# Substitutions in a nanobody against a MurR/RpiR family regulator

Target, a MurR/RpiR family transcriptional regulator from Erysipelotrichales: MRGAFYSLVNFINTTNLNDVYANAARIILKNIDKIPECTITDVARMCFVSTATISRLCRKLNYESFADFKTDVTMNLNYFNRDTLRLQFDHQLPERKYLHKGKEIFKAHFDNILDNLQTTFDSIAYEDLEFIVDKIYQSKQVCFAGNFFTQSVSMQLQIELSYLGKECSGMYPLQQQLETIKSLDENDLIIVSSIAGGFMADH

Starting binder, a nanobody numbered sequentially along its chain: EVQLVESGGGLVQTGDSLRLSCAASGSIANANAMAWFRQAPGKQRELVARVLSSGNSDYADFAKVRFTISRDTAKQTVYLQMSSLRPEDTAVYYCAVTLGLSVYWGQGTQVTVSS

Structure prediction before any mutation:
């Protein structure tokens, strides 16, 4: 799945620096947390462009409408706001002006990463890993589904499986992912990636 | 809350240059965009140029070659350098800034370009 965050960032990175649409996308991304409460007119005003320009931008991002874009932004923000990693970084530690206080904060984040890695290792049964590998090997093709936060991991796995000659698809906008899932048969495999199961809960 | 005051307008001849200034009463460092608009008599207000906090800028077609927008965040000021002025550039020029969802407008400065 290509989430609204990914689509905005990718468009910005692949478009001319002084492009009208890219500049609008930068303003939208800077204010992404406010978009769920905005009308298309609010966004156009915020960006100093016409509503037609916002509509065209949404189509360039592969959304049919601003409403579809806004829905996807809202879903992506719900996943982001429920991300326990973000909560651990955000408001539990006071801002520090002293350099050695920053080192303590950095160490705390590093220790949390180590704990998460250890928990992940402890929760993986080798038999489950073998089962997943066998299913990938036996499948005719592998379809990836997921949201913004899991897209990079899914893309890396898709690239590696493609190097091995496995037919792969995915990384589409959400509506296309749903349509692709409906077209699969018993010889196809779907790999769904999510943080805290939020992708499946929202659909 | 931000107040904007434009200056630098006036009467000039075709081919002349002018530099418009817009002073802000508060910080524009975190502005989404700063822009110059213009409104000729009997016409709708139109965007001239826009600049983002990053320094990225874009222009209306009529302005792309002749006008340059810039900002000085230390002075809380935005500029419009206008070159090769034509009679059709005659308008009231407005400075505008967006901060979050809020839009702030200046009172405008008159630019008149004679033949």
């Amino acid at each position: 799945m290509r989430g609204a965050f990914y689509s905005l960032v990718n468009f910005i990175n692949t478009t001319n620096l002084n492009d009208v649409y890219a500049n609008a996308a930068r303003i939208i991304l800077k204010n992404i947390d406010k978009i769920p409460e905005c009308t298309i007119t609010d966004v156009a005003r915020m960006c100093f462009v016409s509503t037609a320009t916002i509509s065209r931008l949404c189509r360039k991002l592969n959304y049919e409408s601003f409403a579809d874009f806004k829905t996807d932004v809202t879903m992506n923000l719900n996943y982001f706001n429920r991300d326990t990693l973000r909560l651990q970084f955000d408001h539990q530690l006071p801002e520090r002006k002293y350099l050695h206080k920053g080192k303590e904060i950095f160490k705390a984040h590093f220790d949390n990463i180590l704990d998460n890695l250890q928990t992940t290792f402890d929760s993986i049964a080798y038999e489950d890993l073998e089962f997943i590998v066998d299913k990938i090997y036996q499948s005719k093709q592998v379809c990836f589904a997921g949201n913004f936060f899991t897209q990079s991991v899914s893309m890396q796995l898709q690239i590696e499986l493609s190097y091995l000659g496995k037919e792969c698809s995915g990384m589409y906008p959400l509506q296309q992912q749903l349509e692709t899932i409906k077209s699969l048969d018993e010889n196809d495999l779907i790999i769904v990636s999510s943080i805290a199961g939020g992708f499946m809960a929202d659909h | 809350e931000v107040q904007l005051v434009e200056s630098g307008g006036g009467l000039v001849q075709t081919g002349d240059s002018l530099r418009l200034s817009c002073a802000a009463s508060g910080s524009i460092a975190n502005a989404n965009a700063m822009a110059w608009f213009r409104q000729a008599p009997g016409k709708q207000r139109e965007l001239v140029a826009r600049v983002l906090s990053s320094g990225n800028s874009d222009y209306a077609d009529f302005a792309k070659v002749r006008f340059t927008i810039s900002r000085d965040t230390a002075k809380q000021t935005v500029y419009l350098q206008m070159s090769s002025l034509r009679p059709e550039d005659t308008a009231v020029y407005y400075c505008a800034v967006t901060l979050g969802l809020s839009v702030y407008w200046g009172q405008g400065t008159q630019v008149t370009v004679s033949s």

All structures and binding changes described here were computed, not observed in experiments.

## L to W at position 52, S to L at 53, S to T at 54

For the binder carrying these CDR2 substitutions, predicted association was strongly disfavored relative to the starting design. L52 had packed against target N23, R26 and I27, while S53 grazed target K30 and S54 made no steady contact. The mutant had no reliable pose, leaving the cause unclear.

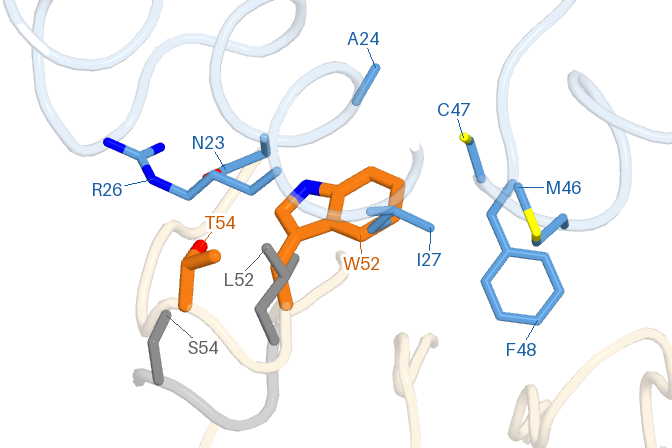
W52 and T54 overlaid on the earlier pose near target N23, R26 and I27, with old side chains gray, new ones orange and target residues blue. The close-ups each come from a single predicted structure, whose polar contacts are dashed; only those that persist from model to model count as bonds in the text.

## N to Y at position 30, A to Q at 31, D to S at 58

Our model suggested that these substitutions greatly hindered recognition, leaving no dependable pose. In CDR1, N30 and A31 had made backbone hydrogen bonds to target K30. In CDR2, D58 had packed on target V20 and hydrogen-bonded to N23, which a shorter serine might not reach.

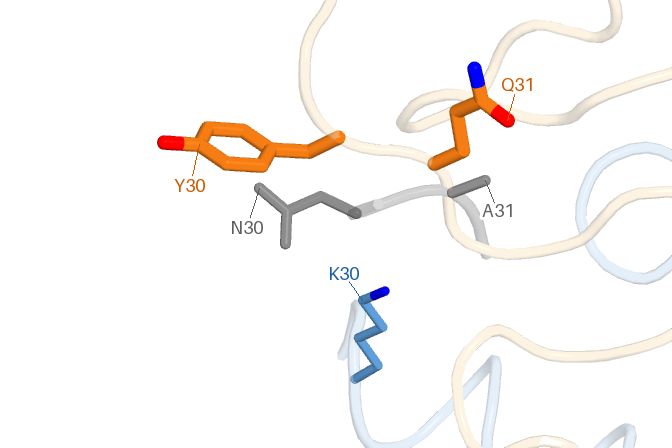
Y30 and Q31 overlaid near target K30.

## S to L at position 53, S to T at 54, T to S at 98

This mutant's predicted binding was stronger than that of the starting design. In CDR3, S98 kept threonine's hydrogen bond to the target M46 backbone and its packing on F48, but lost packing on M46. L53 made no steady contact, and T54 brushed target R26.

Binder N30 and N32 gained hydrogen bonds to target K30 as A31 lost its own, and binder R50 gained packing on target F48. Removing threonine's methyl group may have let the binder settle differently, though no substitution was tested alone. All three were carried forward.

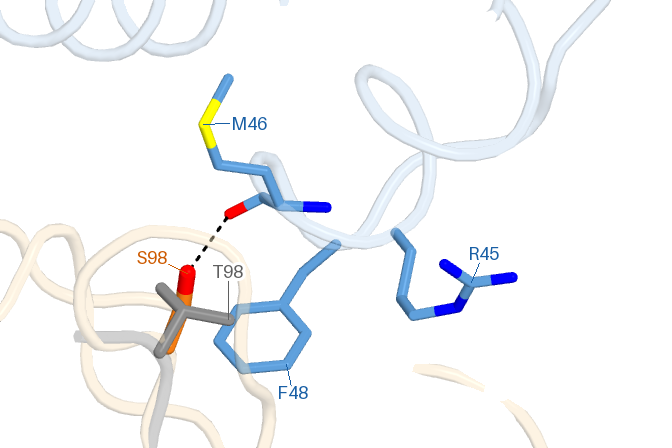
S98 beside target R45, M46 and F48.

## D to Y at position 58, V to L at 103

With these substitutions, predicted association was heavily disfavored relative to the best design so far, and no credible pose emerged. Tyrosine replaced the small acidic partner of target N23, while leucine lengthened a CDR3 side chain already packed against target R45 and F48. Either could have crowded the interface.

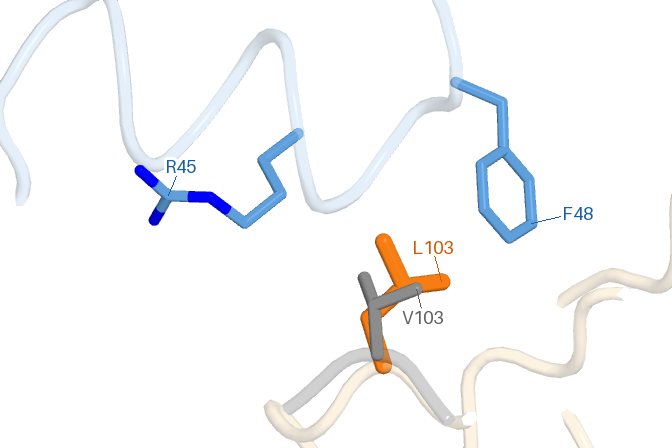
L103 overlaid near target R45 and F48.

## N to D at position 32, M to A at 34, N to G at 56

Our model suggested that this combination sharply impaired recognition. D32 formed a salt bridge with target K30 but lost asparagine's packing on I27. G56 gave up packing on target R26 and a hydrogen bond to the L17 backbone, while position 34 remained marginal to the interface. The new charge pair apparently could not offset the losses.

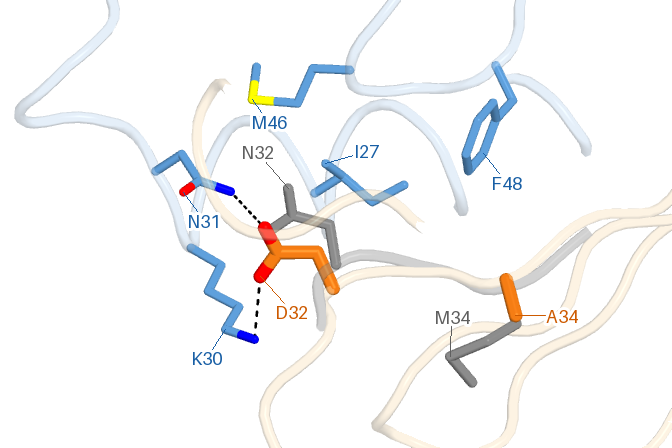
D32 and A34 near target I27, K30, N31 and F48.

## A to V at position 35, S to V at 57

This mutant's predicted binding was far weaker than that of the best design so far, with no reliable pose. A35 had packed on target F48, and S57 had made a backbone hydrogen bond to target N18. Branched valine may have crowded the aromatic ring or distorted CDR2.

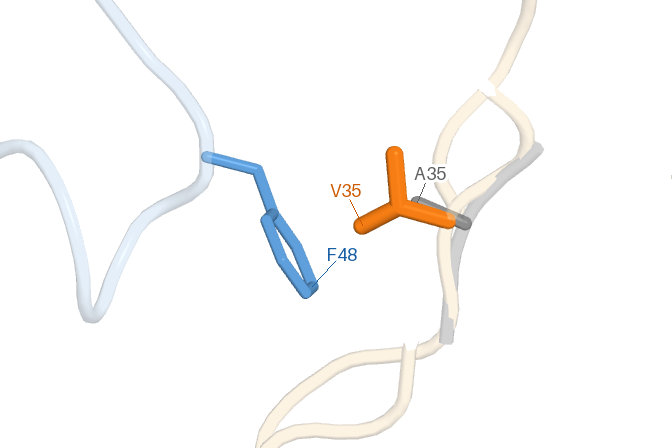
V35 overlaid near target F48.

## N to D at position 30, V to K at 97

For the binder carrying D30 and K97, predicted association was disfavored relative to the best design so far. Despite its complementary charge, D30 kept only the backbone hydrogen bond of asparagine's two to target K30. K97, like valine, scarcely reached target F48. Binder R50 lost packing on that ring and L52 lost target R26, suggesting a looser fit.

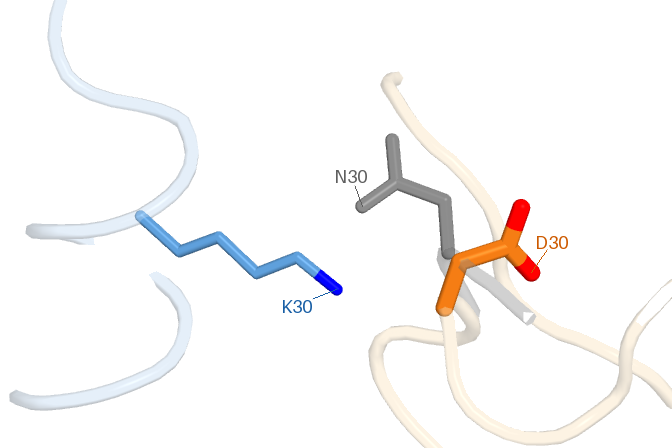
D30 beside target K30.

## N to V at position 30, L to P at 52

Our model suggested that this pair severely hindered recognition, and the binder could not be placed confidently. Valine lacked asparagine's polar side chain for target K30. Proline, which constrains the backbone, may have bent CDR2 away from target N23, R26 and I27.

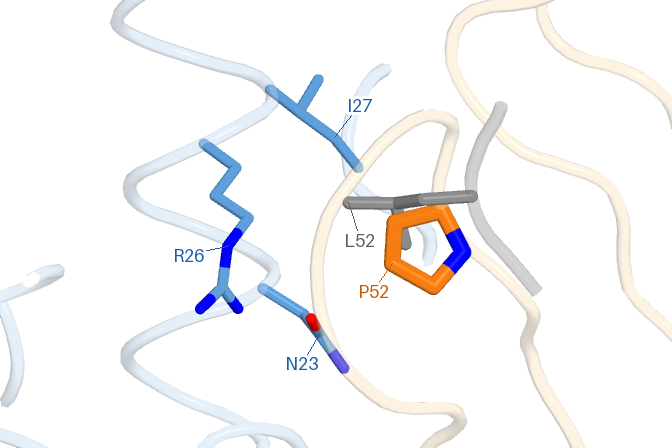
P52 overlaid near target N23, R26 and I27.

## A to W at position 33, V to I at 97, S to Y at 98

This mutant's predicted binding was much weaker than that of the best design so far, without a dependable pose. V97 had been peripheral, but A33 and S98 had both packed on target F48. Two large aromatics probably left too little room for that ring.

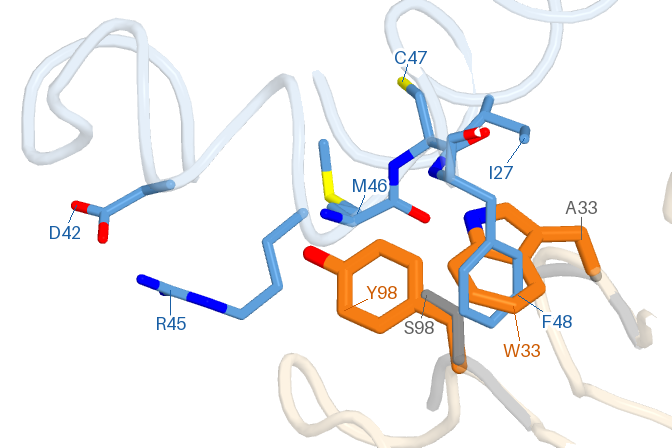
W33 and Y98 overlaid near target I27, M46 and F48.

## L to F at position 52, N to D at 56

With F52 and D56, predicted association was strongly disfavored relative to the best design so far, and no credible pose remained. Aspartate lacked the amide that may have donated N56's hydrogen bond to the target L17 backbone. Its effect could not be separated from phenylalanine's in the neighboring helix contact.

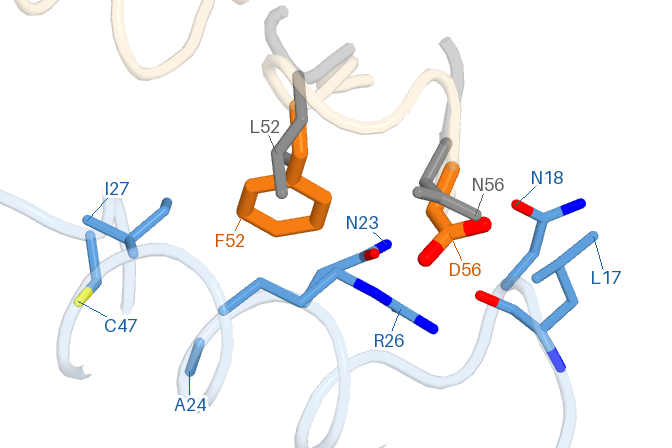
F52 and D56 overlaid near target L17, N23, R26 and I27.

## N to T at position 32, R to M at 50, N to W at 56

Our model suggested that these substitutions greatly hindered recognition, and the binder moved to another surface. M50 packed on target R82, L85, R86 and F89, W56 met target N78, Y79 and R82, and T32 grazed target L85. All three original residues had hydrogen-bonded to the first site, including CDR2's R50 to the target V20 and C47 backbones, so polar anchoring was probably lost.

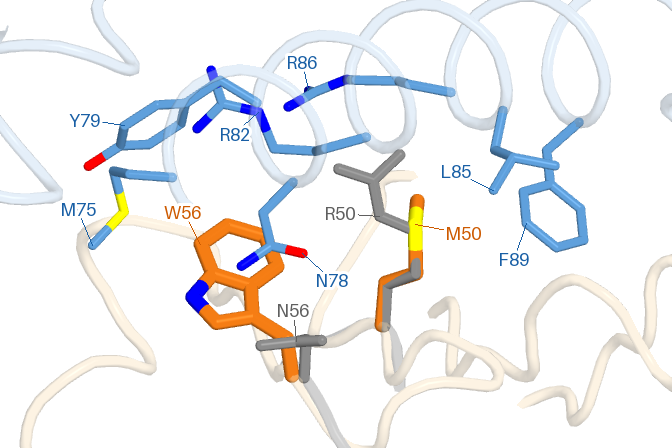
M50 and W56 near target Y79, R82, L85 and F89, with the old binder laid onto the new pose.

## D to S at position 58, S to A at 98

This mutant's predicted binding fell far below that of the best design so far, with no reliable pose. Position 58 lost the carboxylate facing target N23, and position 98 the hydroxyl that likely bonded to the target M46 backbone. Either loss could have mattered.

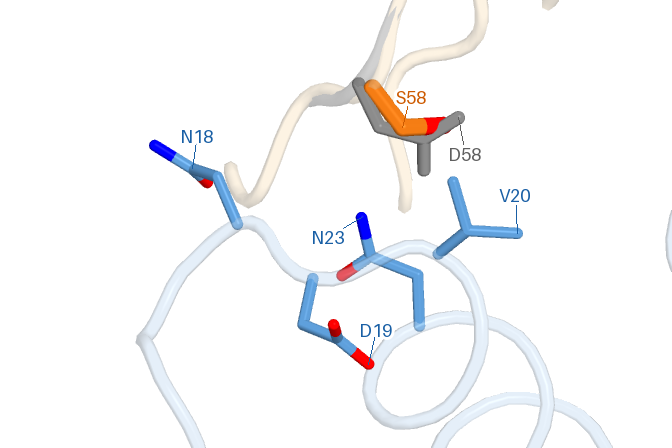
S58 overlaid near target V20 and N23.

## N to H at position 32, L to H at 52, D to N at 58

For the binder carrying this trio, predicted association was heavily disfavored relative to the best design so far, and its placement was uncertain. N32 had hydrogen-bonded to target K30 and N31 and, like L52, packed on I27. Two polar rings may have suited that hydrophobic residue poorly, and position 58 also lost its charge.

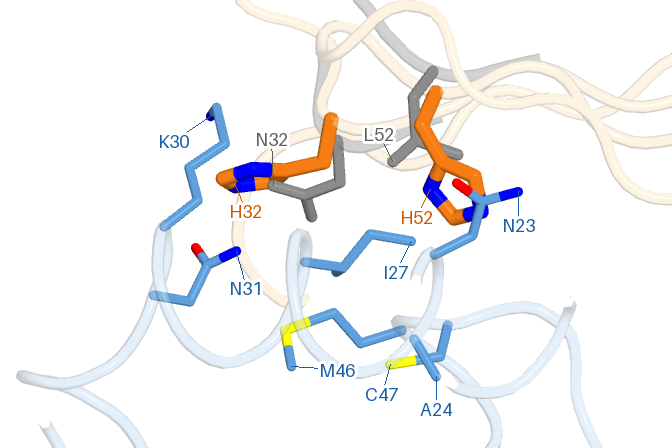
H32 and H52 overlaid near target N23, I27, K30 and N31.

## M to L at position 34, L to W at 52

Our model suggested that this pair enhanced recognition, and both substitutions were carried forward. W52 kept target N23 and I27 and exchanged R26 for V20, while binder L53 now packed on target R26 and I27. Binder R50 traded hydrogen bonds to the target V20 and C47 backbones for one to the F48 backbone. L34, like methionine, only skimmed target F48.

Broader hydrophobic coverage of the helix plausibly explained the gain. Yet the first mutant had also carried W52, L53 and T54, so their value apparently depended on L34, S98 or both.

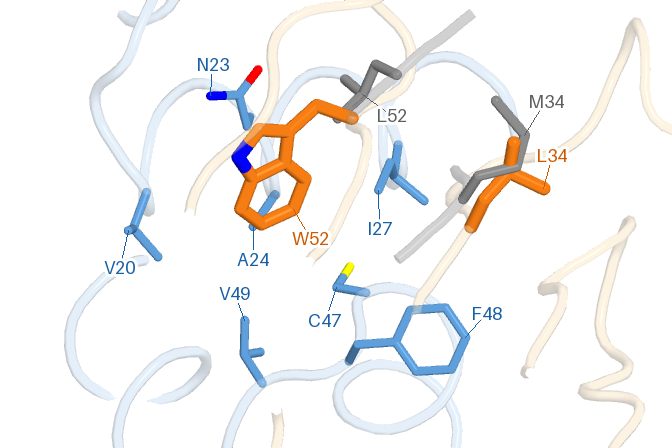
W52 and L34 near target V20, N23, I27 and F48.

## W to P at position 52, L to F at 53, G to M at 100

This mutant's predicted binding was far weaker than that of the best design so far. P52 retained only target N23, and binder T54 and N56 lost packing on target L17. F53 kept leucine's partners, and M100 in CDR3 remained peripheral. Proline's smaller surface and rigid backbone were the likeliest causes.

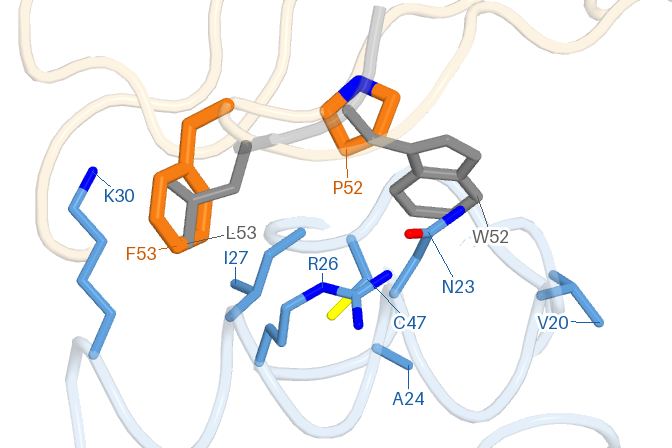
P52 and F53 near target V20, N23, R26 and I27.

## A to R at position 33, A to F at 96

With R33 and F96, predicted association was strongly disfavored relative to the best design so far, leaving no dependable pose. Both alanines had packed on target F48, and their bulky replacements probably filled the space it needed.

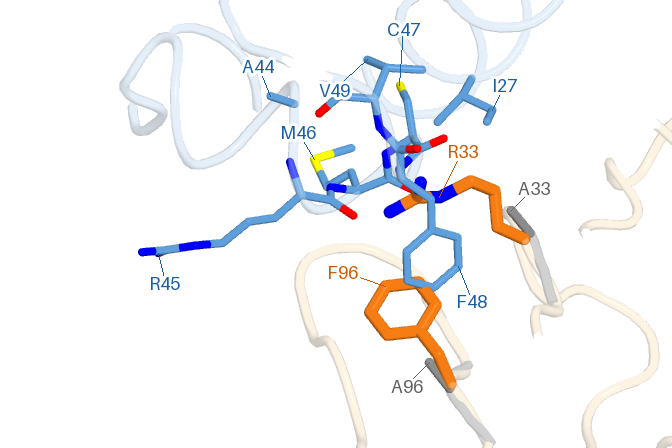
R33 and F96 overlaid near target M46, C47 and F48.

## T to V at position 54, D to G at 58

Our model suggested that these substitutions hindered recognition. V54, with a methyl replacing threonine's hydroxyl, kept target L17 but lost R26, and binder W52 lost target I27. D58 had by now only brushed target V20, so glycine's effect, if any, may have come through loop flexibility.

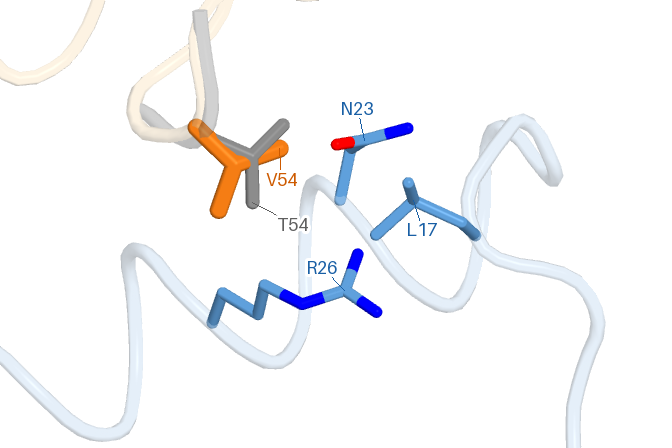
V54 near target L17, N23 and R26.

## W to L at position 52, T to S at 54

This mutant's predicted binding was weaker than that of the best design so far. L52 packed on target N18 and N23 but lost V20 and I27, S54 lost target R26, and binder R50 lost packing on target F48. The smaller side chains apparently covered the helix less well.

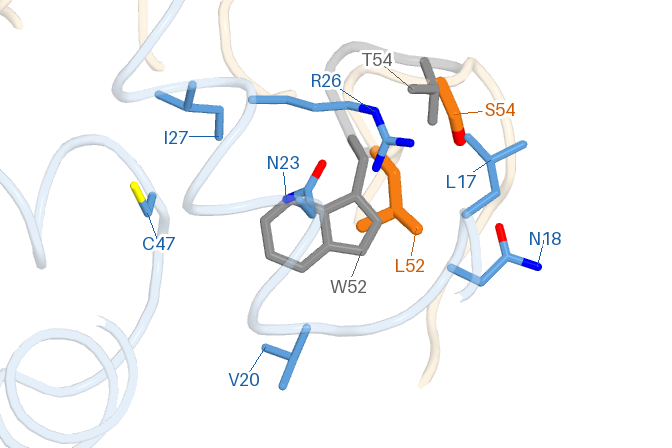
L52 and S54 near target L17, V20, N23 and I27.

## The final design and the target's preferences

The best design overall carried L34, W52, L53, T54 and S98. It had a confidently modelled interface and far stronger predicted binding than the starting design.

Final sequence: EVQLVESGGGLVQTGDSLRLSCAASGSIANANALAWFRQAPGKQRELVARVWLTGNSDYADFAKVRFTISRDTAKQTVYLQMSSLRPEDTAVYYCAVSLGLSVYWGQGTQVTVSS

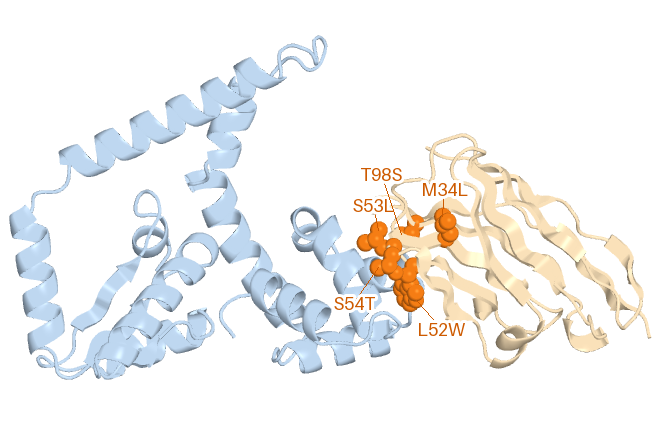
The final complex, with the target pale blue, the binder pale orange and the substituted side chains as orange spheres.

The predictions favored a roomy pocket for target F48, lined by binder A33, A35, F37, R50, A96, S98 and V103. Small residues suited positions 33, 35, 96 and 98, with R50 and S98 hydrogen-bonding to the target backbone. Beside it, the target surface spanning L17 to K30 favored large hydrophobic side chains at binder positions 52 and 53, supported by T54 and N56. Neutral amides at binder positions 30 and 32 suited target K30 and N31, while binder L101 packed on target K34 and M46.

The predictions disfavored mutants with added bulk around target F48, proline at binder position 52, aspartate facing target K30, or replacements of binder R50, N56 or D58. Because every substitution came with others, these preferences remain inferences from combinations.